Engineer: The target is a DUF736 domain-containing protein: MASTLATLSRTENGFRGTLSTLTIKAPIAVLENRTKKDGSDEPDFRVIATKNGFEVGAAWTRTTKTSGKEYISVSLTAPEFGKIFANIAQAPGGKEDEYVMIWNPGEN

The starting binder is this nanobody, numbered sequentially along its chain: EVQLVESGGGVVQPGGSLRLSCAASGFSVRFTGLYWYRQAAGIERELIASISSFGRTRYVDSVKGRFTISRDNSENTMYLQMNSLRAEDTGLYYCARHRDELARSGDDDDGAYLYWGQGTLVTVSS

The predicted pose of the binder on its target:
Amino acid sequence: MASTLATLSRTENGFRGTLSTLTIKAPIAVLENRTKKDGSDEPDFRVIATKNGFEVGAAWTRTTKTSGKEYISVSLTAPEFGKIFANIAQAPGGKEDEYVMIWNPGEN
Amino acid sequence: EVQLVESGGGVVQPGGSLRLSCAASGFSVRFTGLYWYRQAAGIERELIASISSFGRTRYVDSVKGRFTISRDNSENTMYLQMNSLRAEDTGLYYCARHRDELARSGDDDDGAYLYWGQGTLVTVSS
Repeated sequence: MASTLATLSRTENGFRGTLSTLTIKAPIAVLENRTKKDGSDEPDFRVIATKNGFEVGAAWTRTTKTSGKEYISVSLTAPEFGKIFANIAQAPGGKEDEYVMIWNPGEN
Repeated sequence: EVQLVESGGGVVQPGGSLRLSCAASGFSVRFTGLYWYRQAAGIERELIASISSFGRTRYVDSVKGRFTISRDNSENTMYLQMNSLRAEDTGLYYCARHRDELARSGDDDDGAYLYWGQGTLVTVSS
């Protein structure tokens, strides 16, 4: 069972929305890392809590094995919850600019 | 409803140029990965150029340096500028997009479903 951690809207530089868990409700931005060099292990995006600038995570664009379709993997790290993994996907409900961050419990 | 309509094809001499258009409706091209394919007679469609949702462009070697993909968000239209055209560029050109912009995970591999246009014919001949 997958839980939605954030609702996101697409922006010029990535995504913006609200991280919502049992105890947390915080505005975040998922910002494209425009200084990433080709071949680098640096993330494609950084995840920032917008009220205080805390870098809460990072994200990478990856491809599915068979078709090569893109997906976005997210790693979030903060003292409040440790480390969790998630993916960004299109939001259900038909709005094309709306995305969700989906929690991956059990992902290593 | 998602629709893609190609235009701008025609007959052109070798070395000439054409600009193809892909008018989109039912979605915004601004944050959408978009693709150009071409199909010569008797051959399967081949991907020749793409522009990602974040603006990164990619080209196959046979068109690299000659073709440029771009988009105009105000016109909700993608373009393919084709320069230095050759006889082997003759074919039917299609624009396309994925049904869903992102897979949900690395295991979500139900195939890359695409919306297609009807195509626009490019003929490069003397």

Analyst: All structures and binding outcomes here are computed predictions, unconfirmed by measurement.

Engineer: Do S to K at position 53 and G to A at position 111 improve the binder's affinity?

Analyst: No, predicted affinity drops. Binder S53 in CDR2 makes a backbone hydrogen bond to target R10, while G111 in CDR3 only grazes target S67. The variant cannot be placed reliably, so its contacts are unknown. Lysine near that arginine might be repelled, but neither change is isolated.

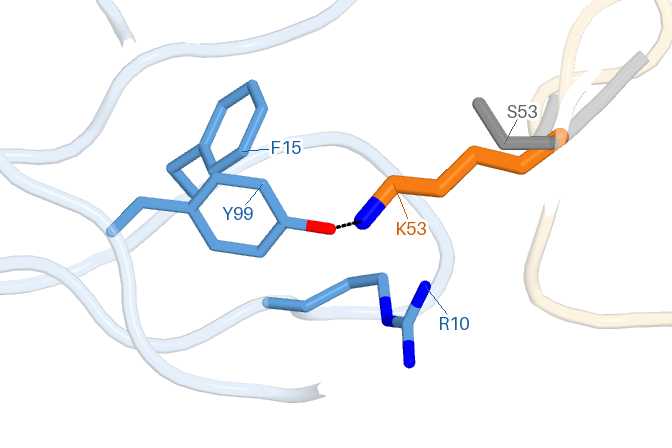
S to K at position 53, with the old side chain gray, the new one orange, and target R10, F15 and Y99 blue. These views use one predicted model apiece and draw its polar contacts as dashes; only those that persist from model to model count as bonds in the text.

Engineer: With the starting design still the template, does S to T at position 105 enhance binding?

Analyst: No, predicted binding is essentially unaltered. This CDR3 serine only brushes target T64, Y71 and N87, and threonine does the same. Its extra methyl group apparently finds little to hold.

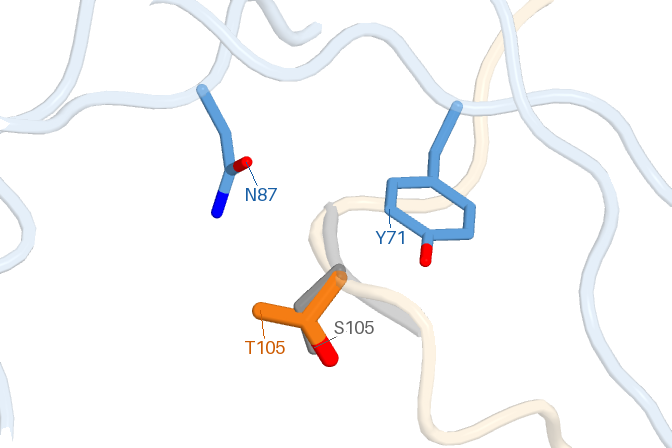
S to T at position 105, beside target Y71 and N87.

Engineer: Do S to K at position 28 and A to F at position 103 help or hurt?

Analyst: They hurt predicted binding. Binder S28 in CDR1 hardly reaches target E96, whereas A103 in CDR3 rests against target K69 and shares a backbone hydrogen bond with E70. No dependable complex emerges for the variant. A rigid ring may crowd that backbone pairing, though the lysine could also contribute.

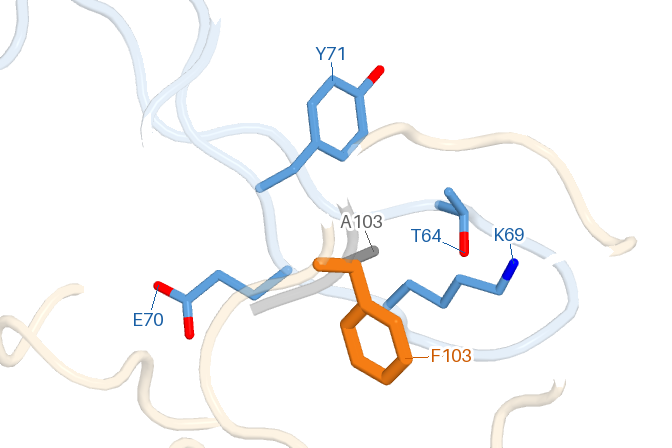
A to F at position 103, with target T64, K69, E70 and Y71.

Engineer: Would S to E at position 53 with G to F at position 106 damage the interface?

Analyst: Yes, binding is expected to suffer badly. Binder S53 bonds to target R10, and G106 in CDR3 lightly touches target T64, K65 and Y71. Both replacements add bulk, but the new arrangement is too uncertain to show which is responsible.

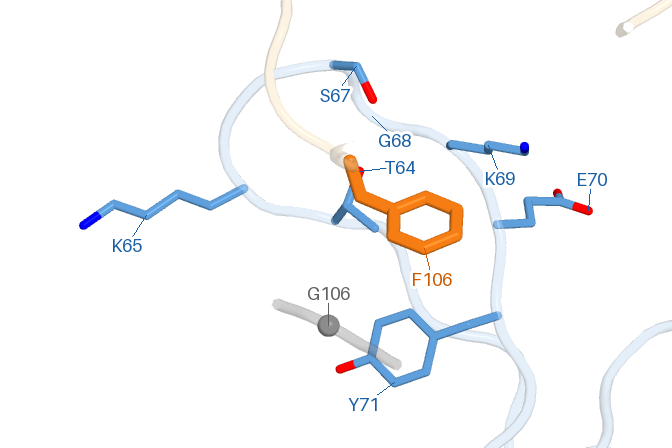
G to F at position 106, laid onto the template's pose near target T64, K65 and Y71.

Engineer: I'm thinking about F to Y at position 31 with S to I at position 105. Worth it?

Analyst: Not for binding; little difference is expected. In CDR1, binder F31 lies against target R10, T11 and E12, while tyrosine keeps only R10. Isoleucine replaces the serine's glancing contacts with nonpolar packing against target A89 and I102. Binder D100 gains contact with target Q90, and E101 a salt bridge to target R10, but binder S53, R56 and R104 each lose a polar link. Gains and losses seem to cancel.

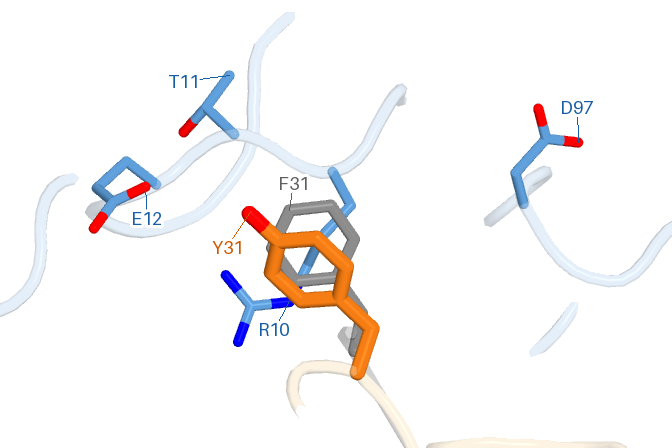
F to Y at position 31, with target R10, T11, E12 and D97.

Engineer: Can you tell me whether F to N at position 54 with G to F at position 106 improves affinity?

Analyst: No, predicted affinity drops sharply, and the binder has no reliable placement. Its F54 in CDR2 normally nestles among target R10, G14, F15, E32 and F45. A small polar asparagine would probably fill that partly aromatic patch poorly. However, phenylalanine at binder position 106 now appears in two severe losses and may share the blame.

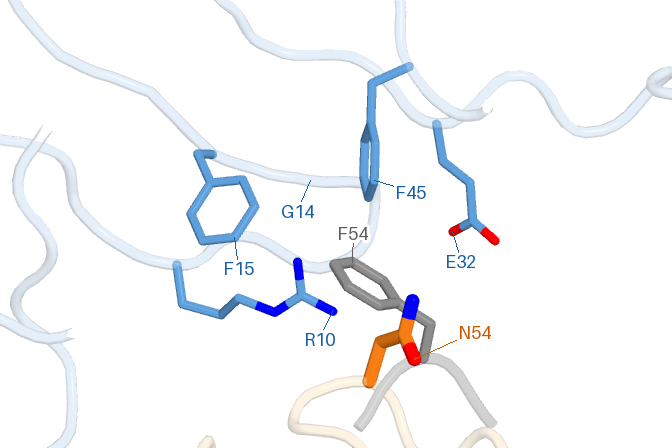
F to N at position 54, among target R10, G14, F15, E32 and F45.

Engineer: Does the variant with F to R at position 31 and A to Y at position 103 enhance binding?

Analyst: No, it reduces predicted binding, and its contacts are unresolved. Arginine replaces a ring lying against target R10 with a like charge, while tyrosine adds bulk where alanine sits close to target K69 and E70. Either could plausibly disturb the fit.

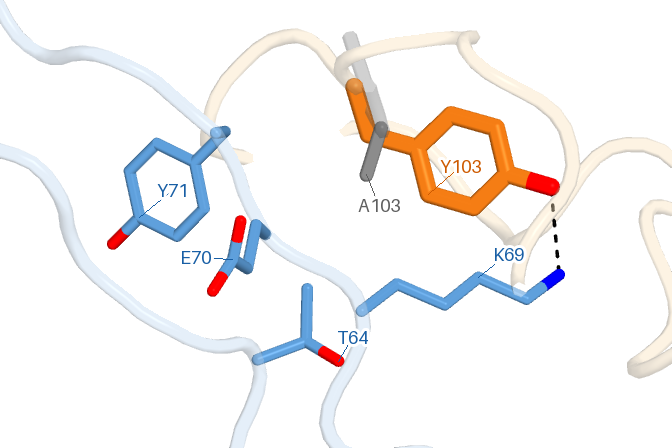
A to Y at position 103, beside target T64, K69, E70 and Y71.

Engineer: Do F to Y at position 31 and R to Y at position 104 help or hurt?

Analyst: They are predicted to hurt. Binder F31 covers target R10 through E12, and R104 in CDR3 leans on target A89 while its backbone bonds to N87. Without a trustworthy structure for the variant, the contacts do not explain the loss.

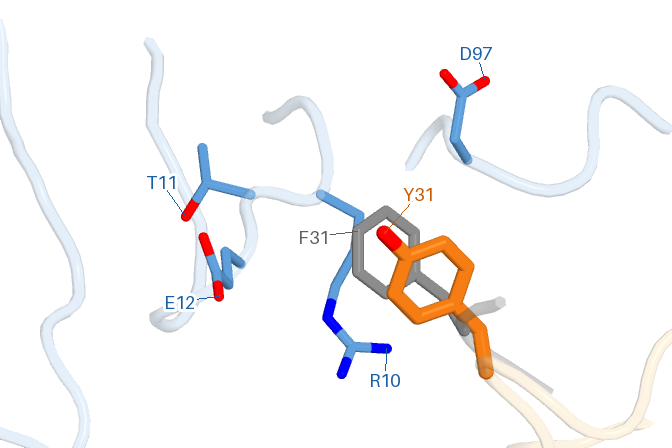
F to Y at position 31, near target R10, T11 and E12.

Engineer: Would H to Y at position 98 damage the interface?

Analyst: No, binding is predicted to benefit, and this variant becomes the template. Binder H98 in CDR3 has no consistent target contact, but tyrosine settles against target K69. Its larger ring probably suits the hydrocarbon stretch of that lysine. Binder G111 also gains a backbone hydrogen bond to K69, although R56 loses its salt bridge to target E32.

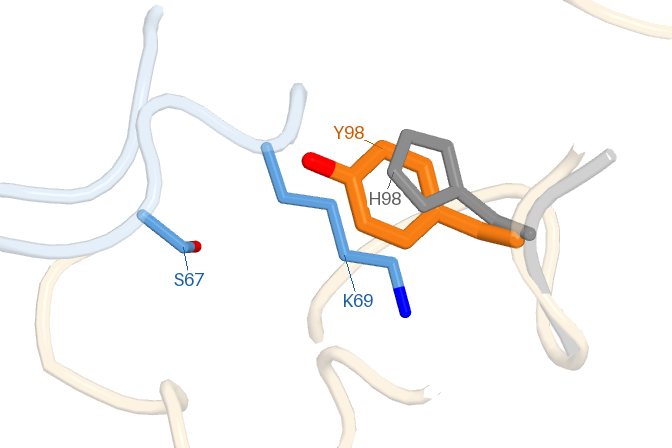
H to Y at position 98, with target S67 and K69.

Engineer: On that template, are F to L at position 31 and Y to D at position 98 worth making?

Analyst: Probably not; binding is predicted to fall steeply. The pair removes the rings resting against target R10 and K69, and no convincing complex results. Aspartate might seem a natural partner for lysine, but charge may be a poor substitute for packing here. The accompanying leucine leaves that unproven.

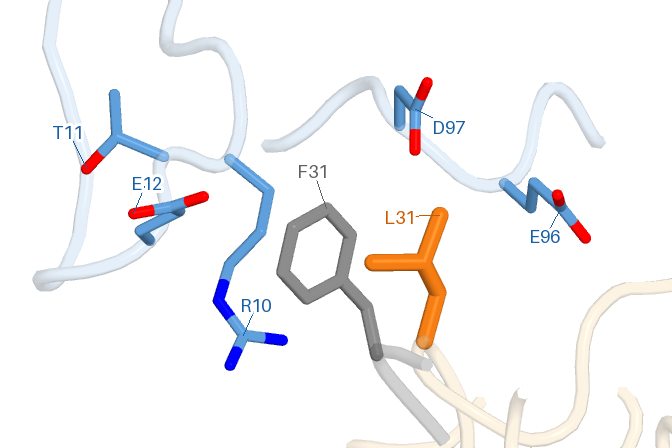
F to L at position 31, with target R10, T11, E12, E96 and D97.

Engineer: Does G to V at position 106 improve affinity?

Analyst: No, computed affinity is steady. In this template, binder G106 shares a backbone hydrogen bond with target K65. Valine preserves it and adds packing against target K65 and Y71, without evident benefit. A modest side chain seems tolerated, but the template keeps glycine.

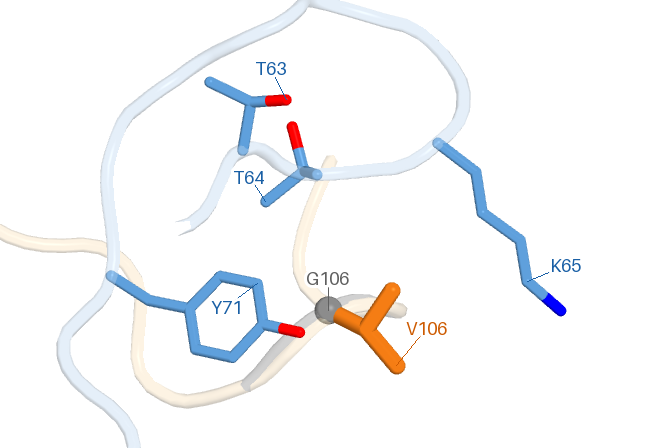
G to V at position 106, beside target T63, T64, K65 and Y71.

Engineer: Does L to G at position 102 enhance binding?

Analyst: No, it greatly reduces predicted binding. Binder L102 in CDR3 tucks among target E70, I72, I88, A89 and Y99, a largely hydrophobic patch. With glycine, the binder cannot be positioned with confidence. The likely cause is lost nonpolar packing, perhaps compounded by a more flexible loop.

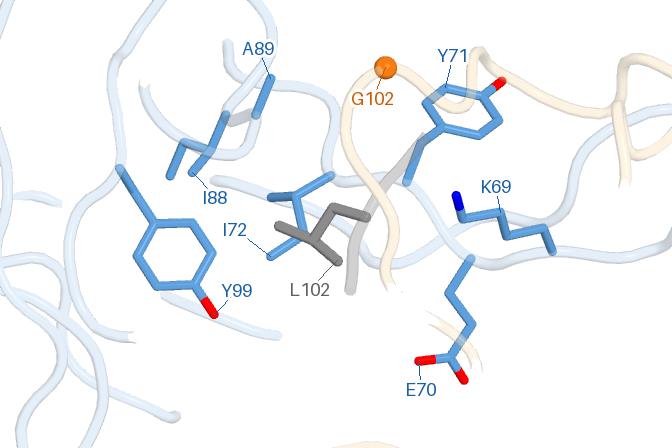
L to G at position 102, laid onto the template's pose among target E70, I72, I88, A89 and Y99.

Engineer: Does S to T at position 52 help or hurt?

Analyst: Neither, by prediction. Binder S52 in CDR2 skims target E70, and threonine meets it more fully. Binder R58 gains contact with target T63, while G111 loses its bond to target K69. The exchange looks even, so the template stays.

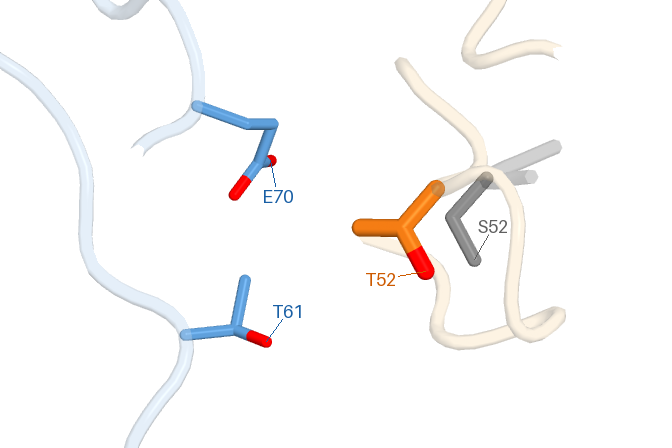
S to T at position 52, with target T61 and E70.

Engineer: Would R to Y at position 30 with A to G at position 103 damage the interface?

Analyst: Yes, modelled binding suffers. In CDR1, the salt bridge from binder R30 to target E12 becomes a tyrosine hydrogen bond. Glycine retains the backbone bond to target E70 but gives up alanine's contact with K69, and binder L102 slips off target A89. Lost charge pairing and thinner packing could both matter.

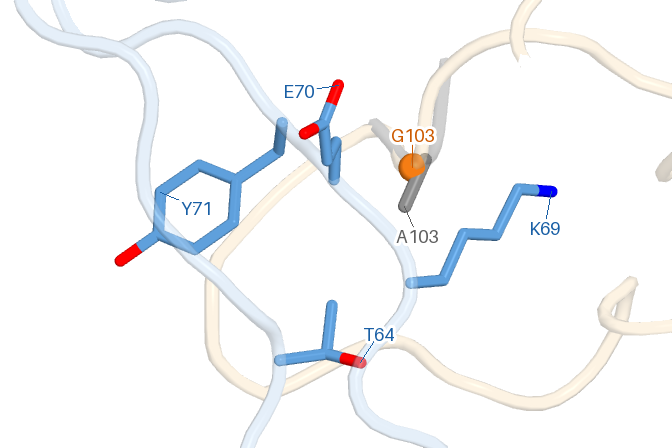
A to G at position 103, near target T64, K69, E70 and Y71.

Engineer: I'm thinking about S to L at position 52 with R to K at position 56. Worth it?

Analyst: Probably, yes. A large gain in binding is predicted, and both CDR2 changes enter the template. Where serine only skims target E70, leucine spans T61, T63 and E70. Lysine keeps the template arginine's salt bridge to target D44, though it sits near the like-charged target K36. Binder Y35 now engages target K69 and E70, and the backbone of F31 bonds to target R10, while binder D109 and G111 lose contacts. Better filling by leucine is plausible, but its share is not isolated.

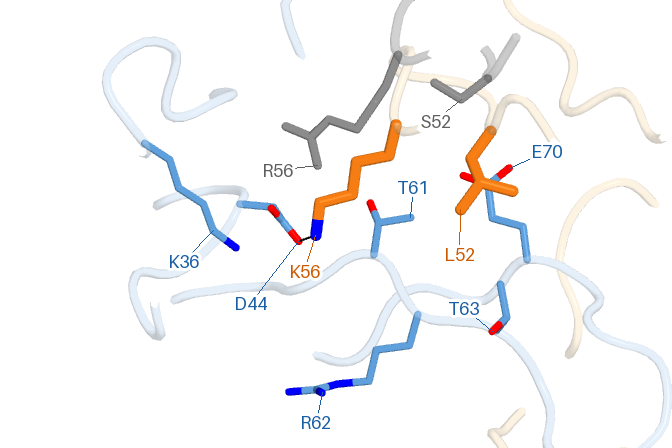
R to K at position 56 and S to L at position 52, with target K36, D44, T61, T63 and E70.

Engineer: Do E to N at position 101 and A to N at position 103 improve affinity?

Analyst: Yes, predicted affinity improves, and both CDR3 changes are carried forward. Binder N101 retains glutamate's hydrogen bond to target Y99 and adds a backbone bond to Q90. Binder N103 keeps alanine's contacts, reaches target T64 and hydrogen bonds to K69. Binder R104 gains contact with target A89 as L102 loses it, and L52 leaves target T61. Compact amides seem to suit these polar surroundings, though either change could drive the gain.

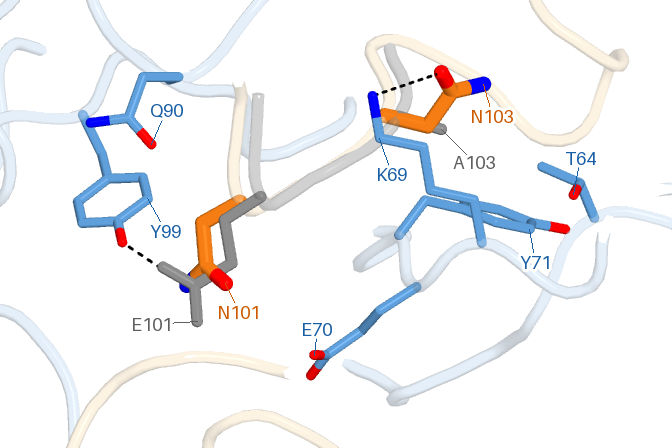
A to N at position 103 and E to N at position 101, with target T64, K69, E70, Q90 and Y99.

Engineer: Does R to Y at position 104 alone enhance this template's binding?

Analyst: No, predicted binding is about the same, so arginine stays. The backbone bond to target N87 survives, and packing shifts from target A89 to I102, while binder F54 loses contact with target E32. A bond made by the backbone may explain why the side chain can differ here.

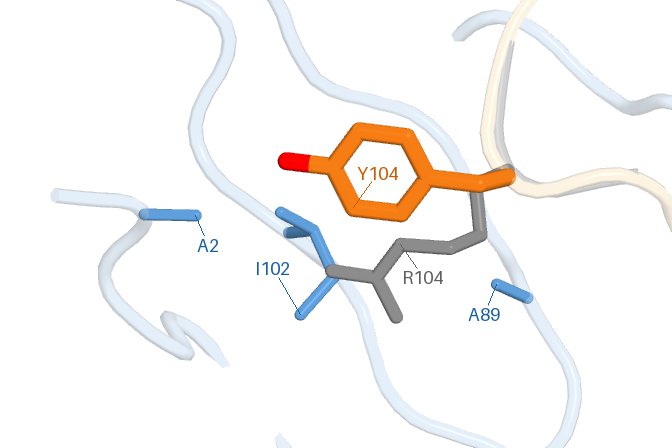
R to Y at position 104, beside target A2, A89 and I102.

Engineer: Do Y to K at position 98 and R to I at position 104 help or hurt?

Analyst: They hurt predicted binding severely, leaving no credible bound structure. Lysine replaces the ring against target K69 with a potentially repelling charge. Branched isoleucine might also disturb the loop where arginine meets target N87 and A89. The effects cannot be separated.

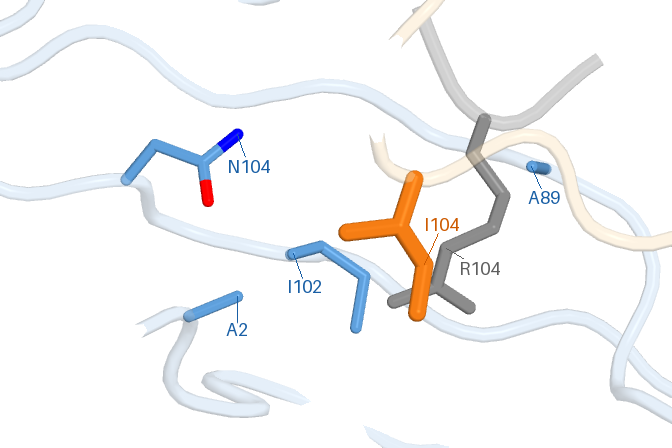
R to I at position 104, with target A2, A89, I102 and N104.

Engineer: Would L to Y at position 52 with L to N at position 102 damage the interface?

Analyst: Yes, binding is expected to suffer greatly. Tyrosine keeps leucine's contacts with target T63 and E70 and adds T61. Binder N102, however, abandons target E70, I72, I88 and Y99, merely grazing K69 and A89 through P92. Binder R30 and F31 lose their hold on target E12, despite some new contacts elsewhere. Losing the hydrophobic side chain at 102 is the likelier cause, consistent with the glycine variant there.

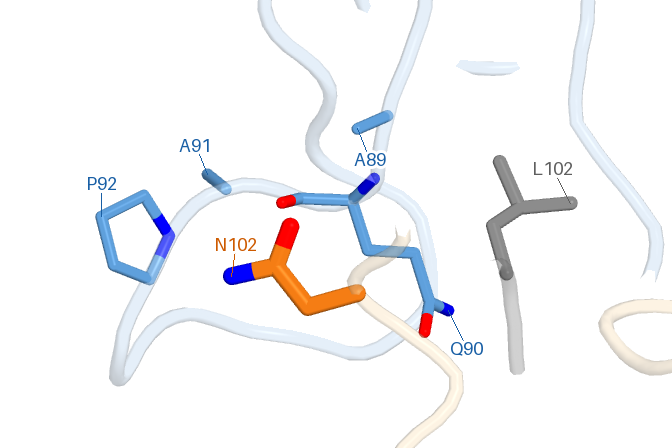
L to N at position 102, with the old binder laid onto the new pose near target A89, Q90, A91 and P92.

Engineer: Which design is best overall?

Analyst: The current template, carrying S to L at position 52, R to K at position 56, H to Y at position 98, E to N at position 101 and A to N at position 103. Its interface is modelled confidently, and it is predicted to bind far better than the start.

Its sequence is: EVQLVESGGGVVQPGGSLRLSCAASGFSVRFTGLYWYRQAAGIERELIASILSFGKTRYVDSVKGRFTISRDNSENTMYLQMNSLRAEDTGLYYCARYRDNLNRSGDDDDGAYLYWGQGTLVTVSS

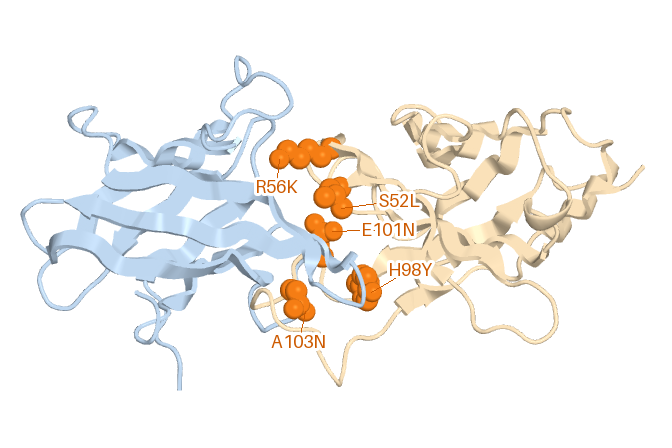
The whole final complex, with the target pale blue, the binder pale orange and side chains that differ from the start as orange spheres.

Engineer: What does this target want from a binder?

Analyst: The predictions favor two hydrophobic anchors: binder L102 against target I72, I88 and Y99, and, on less direct evidence, binder F54 against target F15 and F45. Around target K69 and E70, they favor a tyrosine ring at binder position 98 and, judging from paired changes, leucine at 52 and a compact hydrogen-bonding side chain at 103. Binder F31 covers target R10, N101 bonds to target Q90 and Y99, and positive charges at binder positions 30 and 56 meet target E12 and D44.

They argue against stripping the side chain from binder position 102. Paired changes also caution against polar replacements for either anchor, charges at 53 or 98, aromatic rings or glycine at 103, and phenylalanine at 106. Positions 104 to 106 tolerate some substitutions, but new contacts there bring no predicted gain.